Scientist: The starting design is an antibody Fv against a plasmid stabilization protein from the Patescibacteria group.

Target: MQIDPDVFKTLRKIPRYDAEALLAVVRLLPADPYFGDIQKMKGEENTWRRRVGAYRIFYKIKVAEKVLLVFRVERRTSKMY

Starting design: VH: QVQLQESGPGLVKPSETLSLTCTVSGFSVSDYELHWVRQAPGKGLEWLGVINDDGDTKYNTPFTSRLTISVDTSKNQFSLKLSSVTAADTAVYYCARVDFTEFDHWGQGTLVTVSS VL: EIVLTQSPDFQSVTPKEKVTITCRASQSVAKLLHWYQQKPDQSPKLLIKHASKLQSGIPSRFSGSGSGTDFTLTINSLEAEDAATYYCQQGLKKPVTFGQGTKLEIK

Co-folded model of the target and the binder:
């Protein structure tokens, strides 16, 4: 699993307990990438959004490379890809 | 100043539809996950379902064929409809808000009795 | 579905005593385990979020601990007003689930 540096920038801007809980969820993604409250992103190759309460975790699964890339975390918004 | 309040009929006949409205103040229904939870007399808490901030819904498995949760953003309300009720649906019904994954605010609850 | 099992179901307690309530999850919920207090004829009230963070306005005699599957709510010196039913809740996966509840009564 790889995590884009922008994710850590976002985590520094949110409450500490939320950031810890989000990181715990992110660390579970490689074992459970297709279950839970997820949506496949339209127009993107193998790109997913996982909803966890007020937050969205965005990740890409690169099957050939066996890599899960977490590239964005957002707090609740009306904006969608 | 965040408040949620349930309203609707307290008595519903068997086989009819239970209909409740949650009126919220201090926040917009479009900004939070909005849930319904019920509690049968003397029993524990039972999650019914959610309408997410983008309008998507999820329902607990026993209710998928009978439950509809909807939102009216112009009135800042969301609602529950539970069809084909029986005495087993007698409970206190709560609306509640989720911030991250916890229910940080609850309505006062409303008792709905299913009886002839 | 993640099943939460609380222990004990019921406890009769003397004021000033330390009370411990446990919640065990059927699979890991990380730290996404929350505790509620419900007094008779009232709605639930959030006590502790994320296993251990005390909610604003909750007395410091309440504390929480744990991660993964095993969680504990502690009332360090029980007061009469703490007589209530306590629930744990997980928010990691839908459906949202609650423990069966732990009722505390005062001797």
């Amino acid at each position: 699993m790889q995590i884009d540096p922008d994710v850590f920038k976002t985590l520094r801007k949110i409450p500490r307990y939320d950031a810890e809980a989000l990181l715990a969820v992110v660390r579970l993604l490689p074992a459970d990438p297709y279950f839970g409250d997820i949506q496949k992103m339209k127009g993107e190759e193998n790109t997913w959004r996982r909803r966890v309460g007020a937050y969205r975790i965005f990740y890409k699964i690169k099957v050939a490379e066996k890599v899960l890339l977490v590239f964005r975390v957002e707090r609740r918004t009306s904006k969608m890809y | 100043q965040v408040q949620l309040q349930e309203s609707g009929p307290g008595l519903v006949k068997p086989s009819e539809t239970l209909s409740l409205t949650c009126t919220v103040s201090g926040f917009s229904v479009s900004d939070y996950e909005l849930h319904w939870v019920r509690q049968a007399p003397g029993k524990g808490l039972e999650w019914l379902g959610v309408i997410n901030d983008d309008g998507d819904t999820k329902y607990n498995t026993p209710f998928t064929s009978r439950l509809t949760i909807s939102v009216d953003t112009s009135k800042n309300q969301f609602s529950l409809k539970l069809s084909s009720v029986t005495a087993a649906d007698t409970a206190v019904y709560y609306c509640a808000r989720v911030d991250f994954t916890e229910f940080d605010h609850w309505g006062q609850g409303t008792l709905v009795t299913v009886s002839s | 579905e993640i099943v939460l099992t609380q222990s004990p179901d019921f406890q009769s307690v003397t004021p000033k005593e330390k009370v411990t309530i446990t919640c065990r999850a059927s699979q890991s919920v990380a730290k996404l385990l929350h505790w509620y207090q419900q007094k008779p004829d009232q709605s639930p009230k959030l006590l502790i979020k994320h296993a251990s963070k005390l909610q604003s306005g909750i007395p410091s005699r309440f504390s929480g601990s744990g991660s993964g599957t095993d969680f504990t709510l502690t009332i360090n010196s029980l007061e009469a007003e703490d007589a209530a039913t306590y629930y744990c809740q997980q928010g990691l996966k839908k459906p949202v689930t609650f423990g069966q509840g732990t009722k505390l009564e005062i001797k």

How does it sit?

Colleague: Structures and binding outcomes here are all predictions, with no measurements behind them. Numbering is sequential along each chain; residues marked heavy or light are the binder's, and the rest are the target's.

Heavy Phe100 nestles among Ala21, Leu22, Val52 and Tyr55. Heavy-chain aspartates pair with Arg49, Arg51, Arg56 and Arg75, while light Leu32 and light Leu92 meet Val25 on a target helix.

Scientist: Heavy Asn52 rests against Arg51, and light Lys93 pairs with Asp32. Could heavy N52Q with light K93D cost some grip?

Colleague: No, the predicted grip tightens. Heavy Gln52 adds a hydrogen bond to Arg51, perhaps through longer reach. Light Asp93 gives up the salt bridge but meets Phe35, as do light Gln27 and light Leu92. Either change could be responsible. This variant becomes the reference, which subsequent changes build on and are compared with.

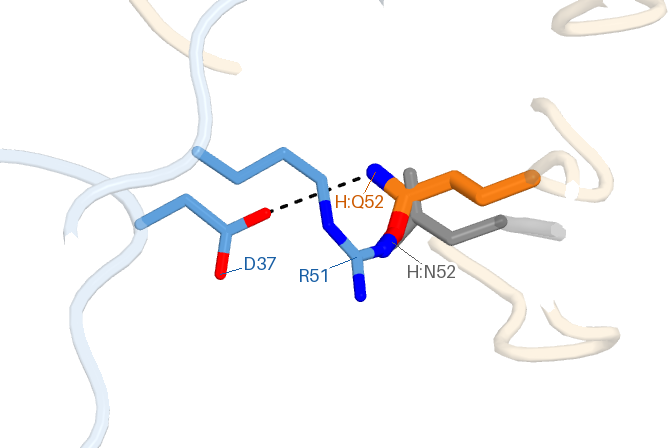
Heavy N52Q near Asp37 and Arg51, with the old side chain gray, the new one orange and target residues blue. Each close-up shows one of several predicted models, with close polar atoms joined by dashes; the discussion ignores those that don't recur across predictions.

Scientist: Heavy Asp54 forms a salt bridge with Arg51, and light Lys49 with Asp18. Does heavy D54A with light K49Y hold more tightly?

Colleague: Seemingly not; the modelled grip stays similar, and the reference stands. Neither new side chain makes steady contact, suggesting these bridges add little overall.

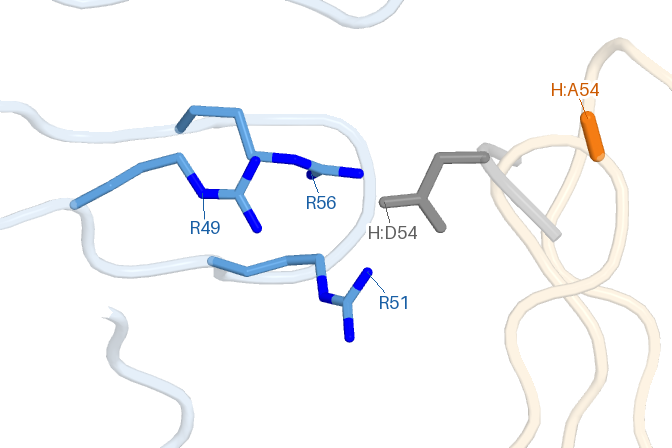
Heavy D54A near Arg49, Arg51 and Arg56.

Scientist: Light Asp93 lies against Phe35. Is light D93G worth it?

Colleague: Not for binding; no difference is expected, so aspartate stays. Glycine only grazes Phe35, while light Ile2 picks up contact there and may compensate.

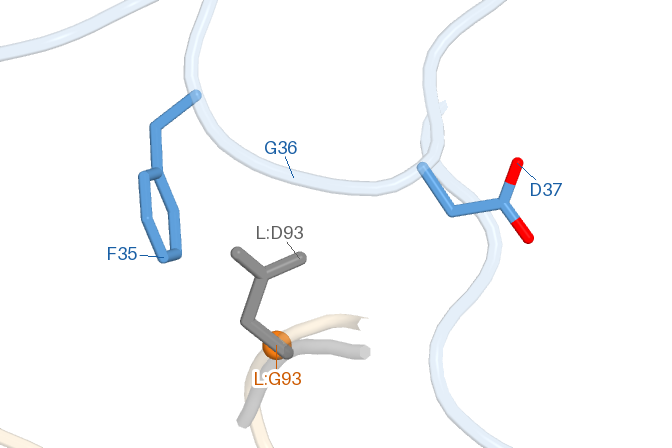
Light D93G near Phe35, Gly36 and Asp37.

Scientist: Heavy Thr101 touches Val52. Where does heavy T101V fall: stronger, weaker or unchanged?

Colleague: Unchanged in the prediction, so it isn't kept. The similarly shaped valine also touches Val52, suggesting threonine's hydroxyl is dispensable.

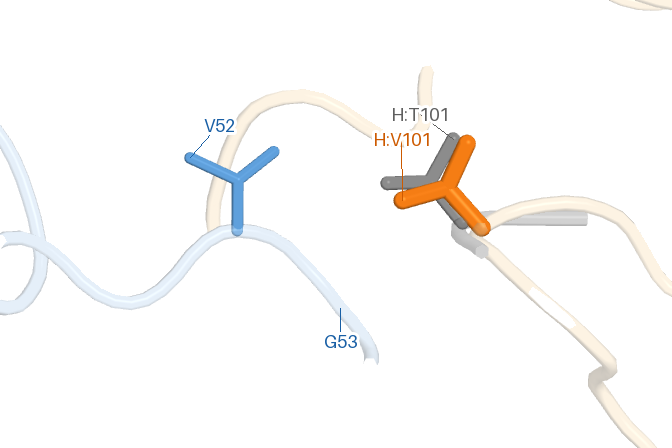
Heavy T101V near Val52 and Gly53.

Scientist: Light Leu32 leans on Val25. Could light L32G loosen the hold?

Colleague: Yes, predicted binding drops sharply, and leucine stays. No reliable bound arrangement emerges. Removing the side chain probably sacrifices nonpolar packing and may make the loop floppier.

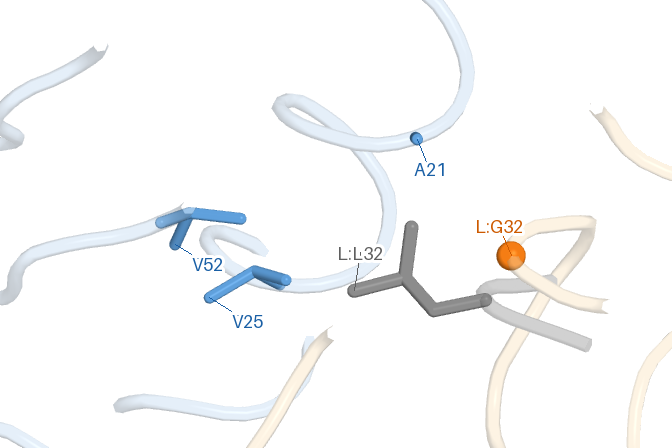
Light L32G near Ala21, Val25 and Val52.

Scientist: Light Ala30 sits against Ala24 and Leu28. Does the light A30N variant hold on better?

Colleague: Seemingly not; its computed grip loosens, so it is set aside. Asparagine keeps only Ala24, and light Leu32 trades Val25 for Ala21. A polar amide may suit this greasy patch poorly.

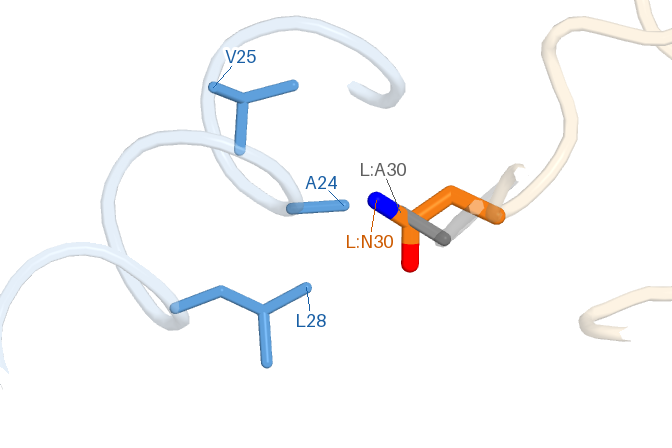
Light A30N near Ala24, Val25 and Leu28.

Scientist: Heavy Gln52 hydrogen-bonds to Arg51, and heavy Thr101 meets Val52. I'm considering heavy Q52W with heavy T101S. Worth it?

Colleague: Probably not; binding is predicted to fall, so neither stays. Tryptophan spreads across Asp37, Arg51 and Arg76 without that hydrogen bond, serine lets go of Val52, and heavy Asp54 loses its bridge. These losses may outweigh new backbone hydrogen bonds nearby, though neither change can be blamed alone.

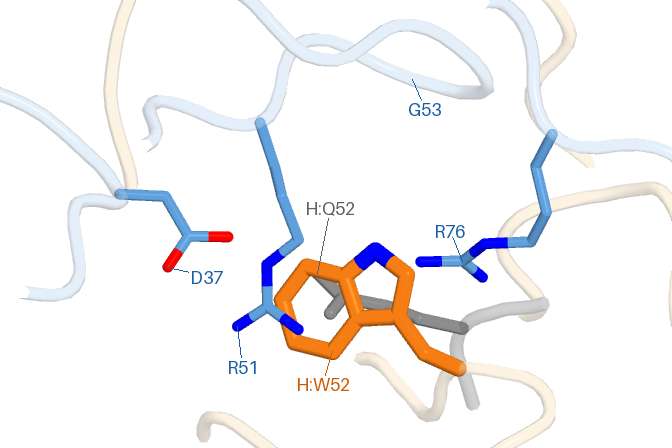
Heavy Q52W near Asp37, Arg51, Gly53 and Arg76.

Scientist: Back to light Ala30, on Ala24 and Leu28. Is light A30I stronger, weaker or the same?

Colleague: About the same, as modelled, so alanine remains. Isoleucine reaches Val25 too, but light Leu32 and light Leu92 lose it, so the packing may simply be redistributed.

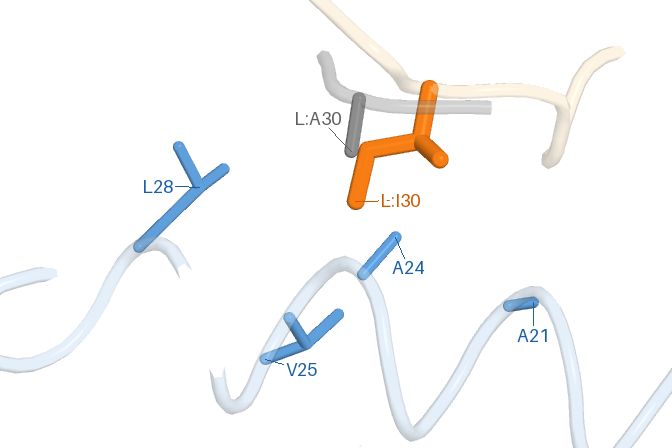
Light A30I near Ala21, Ala24, Val25 and Leu28.

Scientist: Heavy Phe100 is surrounded by Asp18, Ala21, Leu22, Val52 and Tyr55. Could heavy F100R cost grip?

Colleague: Yes, a great deal in the prediction, so phenylalanine stays. The variant cannot be placed with confidence. This largely nonpolar pocket probably favors an aromatic ring over a buried charge.

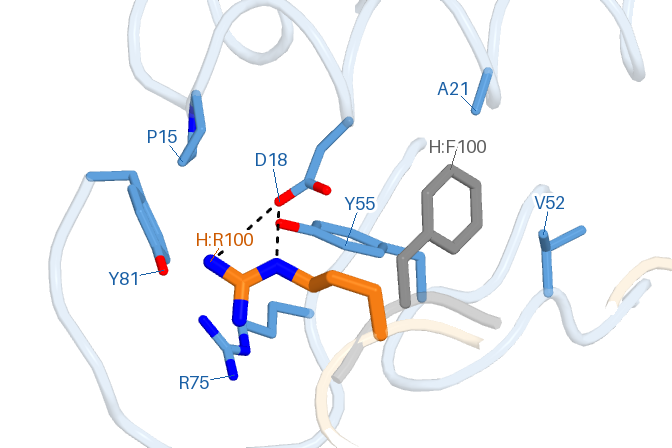
Heavy F100R near Asp18, Ala21, Val52 and Tyr55.

Scientist: Does light A30R, replacing that alanine beside Ala24 and Leu28, give a tighter hold?

Colleague: Seemingly not; predicted binding is far weaker, and the reference stands. There are no dependable contacts to read, but a long, charged side chain plausibly fits badly where alanine and isoleucine are accepted.

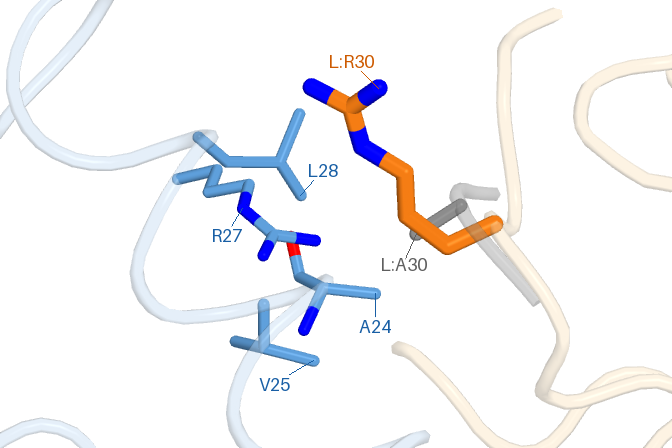
Light A30R near Ala24, Val25, Arg27 and Leu28.

Scientist: Heavy Ser30 just brushes Ser78. Is heavy S30Q worth making?

Colleague: Probably, yes. A gain in binding is predicted, and this becomes the reference. Glutamine only skims Thr77, so the contacts don't explain the gain.

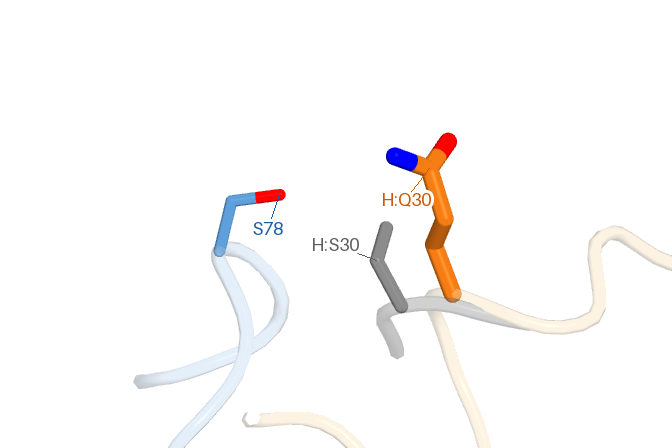
Heavy S30Q near Ser78.

Scientist: Light Lys31 hardly reaches Ala24. How would you sort light K31L: stronger, weaker or unchanged?

Colleague: Much stronger, by prediction, making it the new reference. Leucine settles against Glu20, Ala21 and Ala24, probably burying helix surface that lysine leaves exposed. Elsewhere, heavy Asp31 gains a hydrogen bond to Ser78.

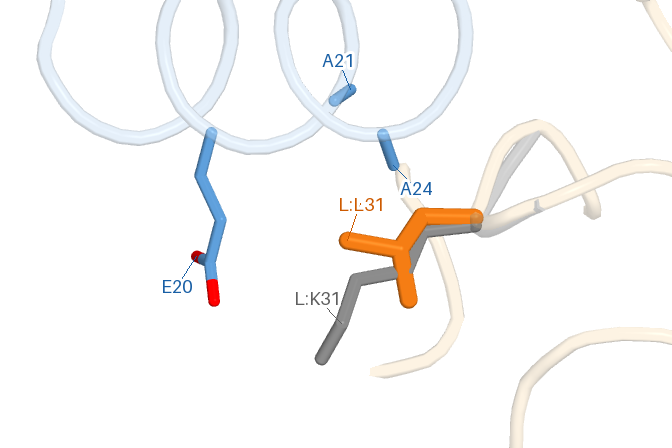
Light K31L near Glu20, Ala21 and Ala24.

Scientist: Light Leu32 still rests on Val25. Could light L32M weaken the grip?

Colleague: Yes, the computed grip loosens greatly, so leucine stays. Methionine touches Ala21 and Val25, but heavy Phe100 loses its backbone hydrogen bond with Ala54, and light Lys49 its bridge to Asp18. Leucine's branched shape may help seat the wider interface.

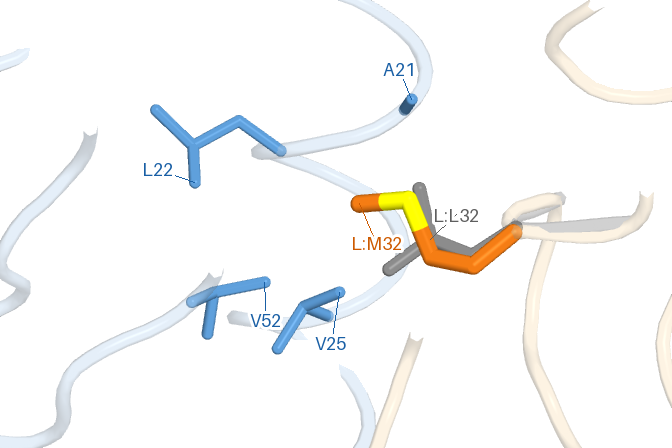
Light L32M near Ala21, Leu22, Val25 and Val52.

Scientist: Light Leu31 covers Glu20, Ala21 and Ala24. Does the light L31W variant cling more tightly?

Colleague: Seemingly not; a far looser grip is expected, and it isn't kept. Its position on the target is uncertain, but tryptophan may be too bulky this close to the helix.

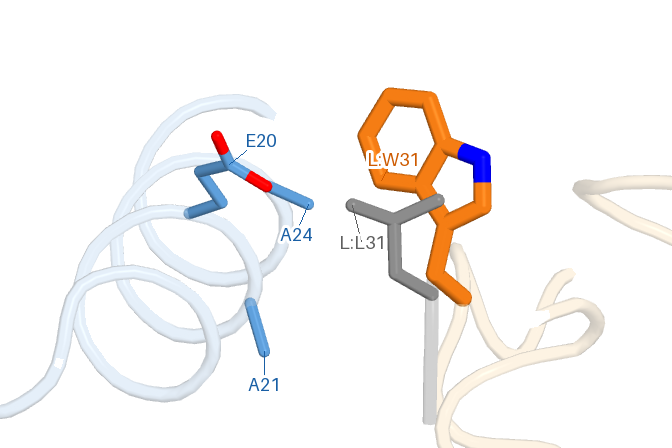
Light L31W near Glu20, Ala21 and Ala24.

Scientist: Light Leu92 contacts Val25, Leu28 and Phe35, and light Asp93 shares Phe35. Are light L92F and light D93N worthwhile together?

Colleague: Not for binding; little difference is predicted, so neither carries forward. Both replacements keep the same partners, which may explain the tie, although light Ala30 loses Leu28.

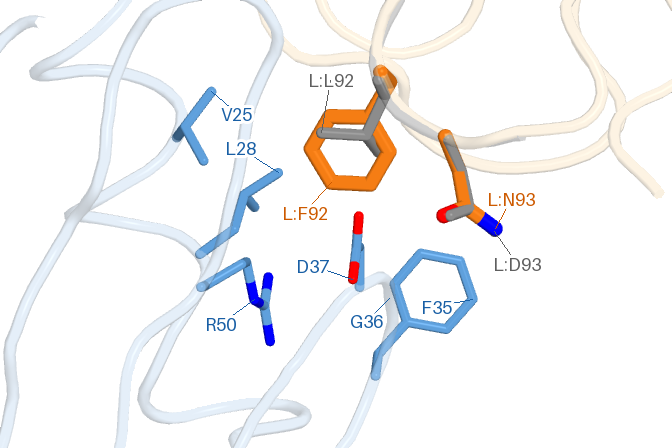
Light L92F and light D93N near Val25, Leu28 and Phe35.

Scientist: Heavy Asp54 pairs with Arg51, and light Leu32 meets Val25. Sort heavy D54W with light L32V: stronger, weaker or unchanged?

Colleague: Much weaker, as computed, so the reference stands. Tryptophan exchanges the bridge for contact with Tyr81, and the shorter valine scarcely reaches Val25. The other light Leu32 replacements make valine a suspect, but this pair doesn't isolate it.

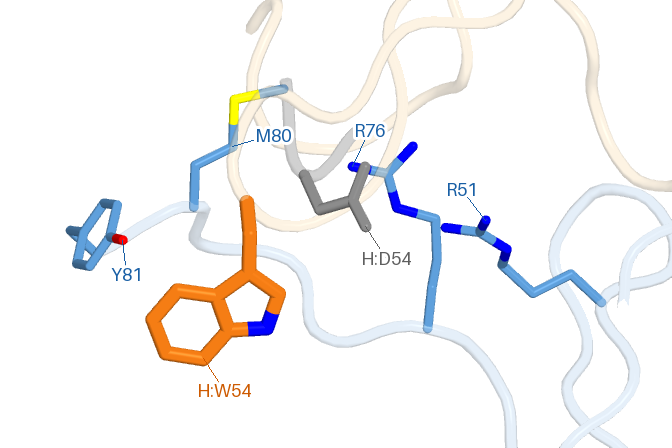
Heavy D54W near Arg51, Arg76, Met80 and Tyr81.

Scientist: Heavy Glu33 touches Gly53, while heavy Asp53 pairs with Arg56 and lies against Arg76. Could heavy E33K with heavy D53E cost grip?

Colleague: Yes, the predicted loss is large, and neither is kept. Lysine hydrogen-bonds to Gly53's backbone, while the new glutamate touches Thr77 and lacks the Arg56 bridge. That loss and added positive charge near the target's arginines could each contribute.

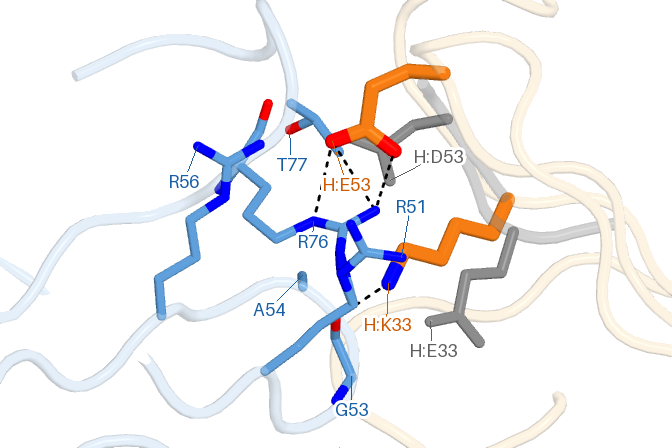
Heavy E33K and heavy D53E near Gly53, Arg56, Arg76 and Thr77.

Scientist: Which design comes out best overall?

Colleague: The one carrying heavy S30Q, heavy N52Q, light K31L and light K93D. It has a confidently modelled interface and is predicted to bind far better than the start.

Final design: VH: QVQLQESGPGLVKPSETLSLTCTVSGFSVQDYELHWVRQAPGKGLEWLGVIQDDGDTKYNTPFTSRLTISVDTSKNQFSLKLSSVTAADTAVYYCARVDFTEFDHWGQGTLVTVSS VL: EIVLTQSPDFQSVTPKEKVTITCRASQSVALLLHWYQQKPDQSPKLLIKHASKLQSGIPSRFSGSGSGTDFTLTINSLEAEDAATYYCQQGLDKPVTFGQGTKLEIK

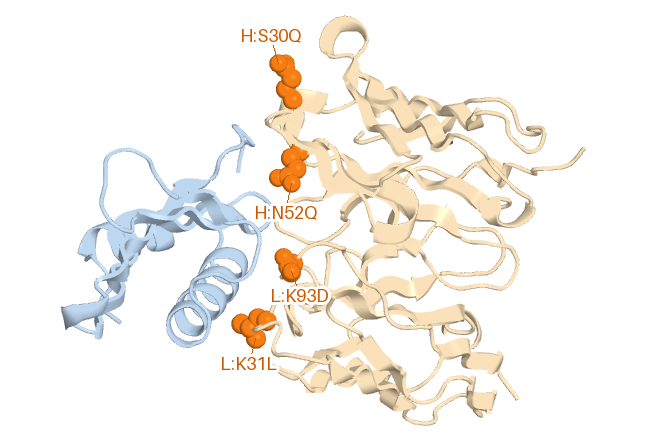
The whole final complex, with the target pale blue, the binder pale orange and side chains that differ from the start as orange spheres.

Scientist: What does this target want from a binder?

Colleague: The predictions favor closely fitted nonpolar side chains along its helix: heavy Phe100 in the pocket by Leu22, Val52 and Tyr55, leucines at light 31 and 32, and alanine or isoleucine at light 30. Leucine at light 92 extends that patch to Phe35, and phenylalanine seems acceptable there.

On the basic face, they favor polar and acidic partners: heavy Gln52 at Arg51, heavy Asp53 at Arg56, and heavy Asp99 at Arg75 and Lys79, though no variant tests these singly. Glutamine is also preferred at heavy 30, for unclear reasons, while light 93 is tolerant.

They argue against arginine at heavy 100, asparagine or arginine at light 30, tryptophan at light 31, and shrinking or reshaping light Leu32. Along this helix, a side chain seems to need a matching shape as well as nonpolar chemistry.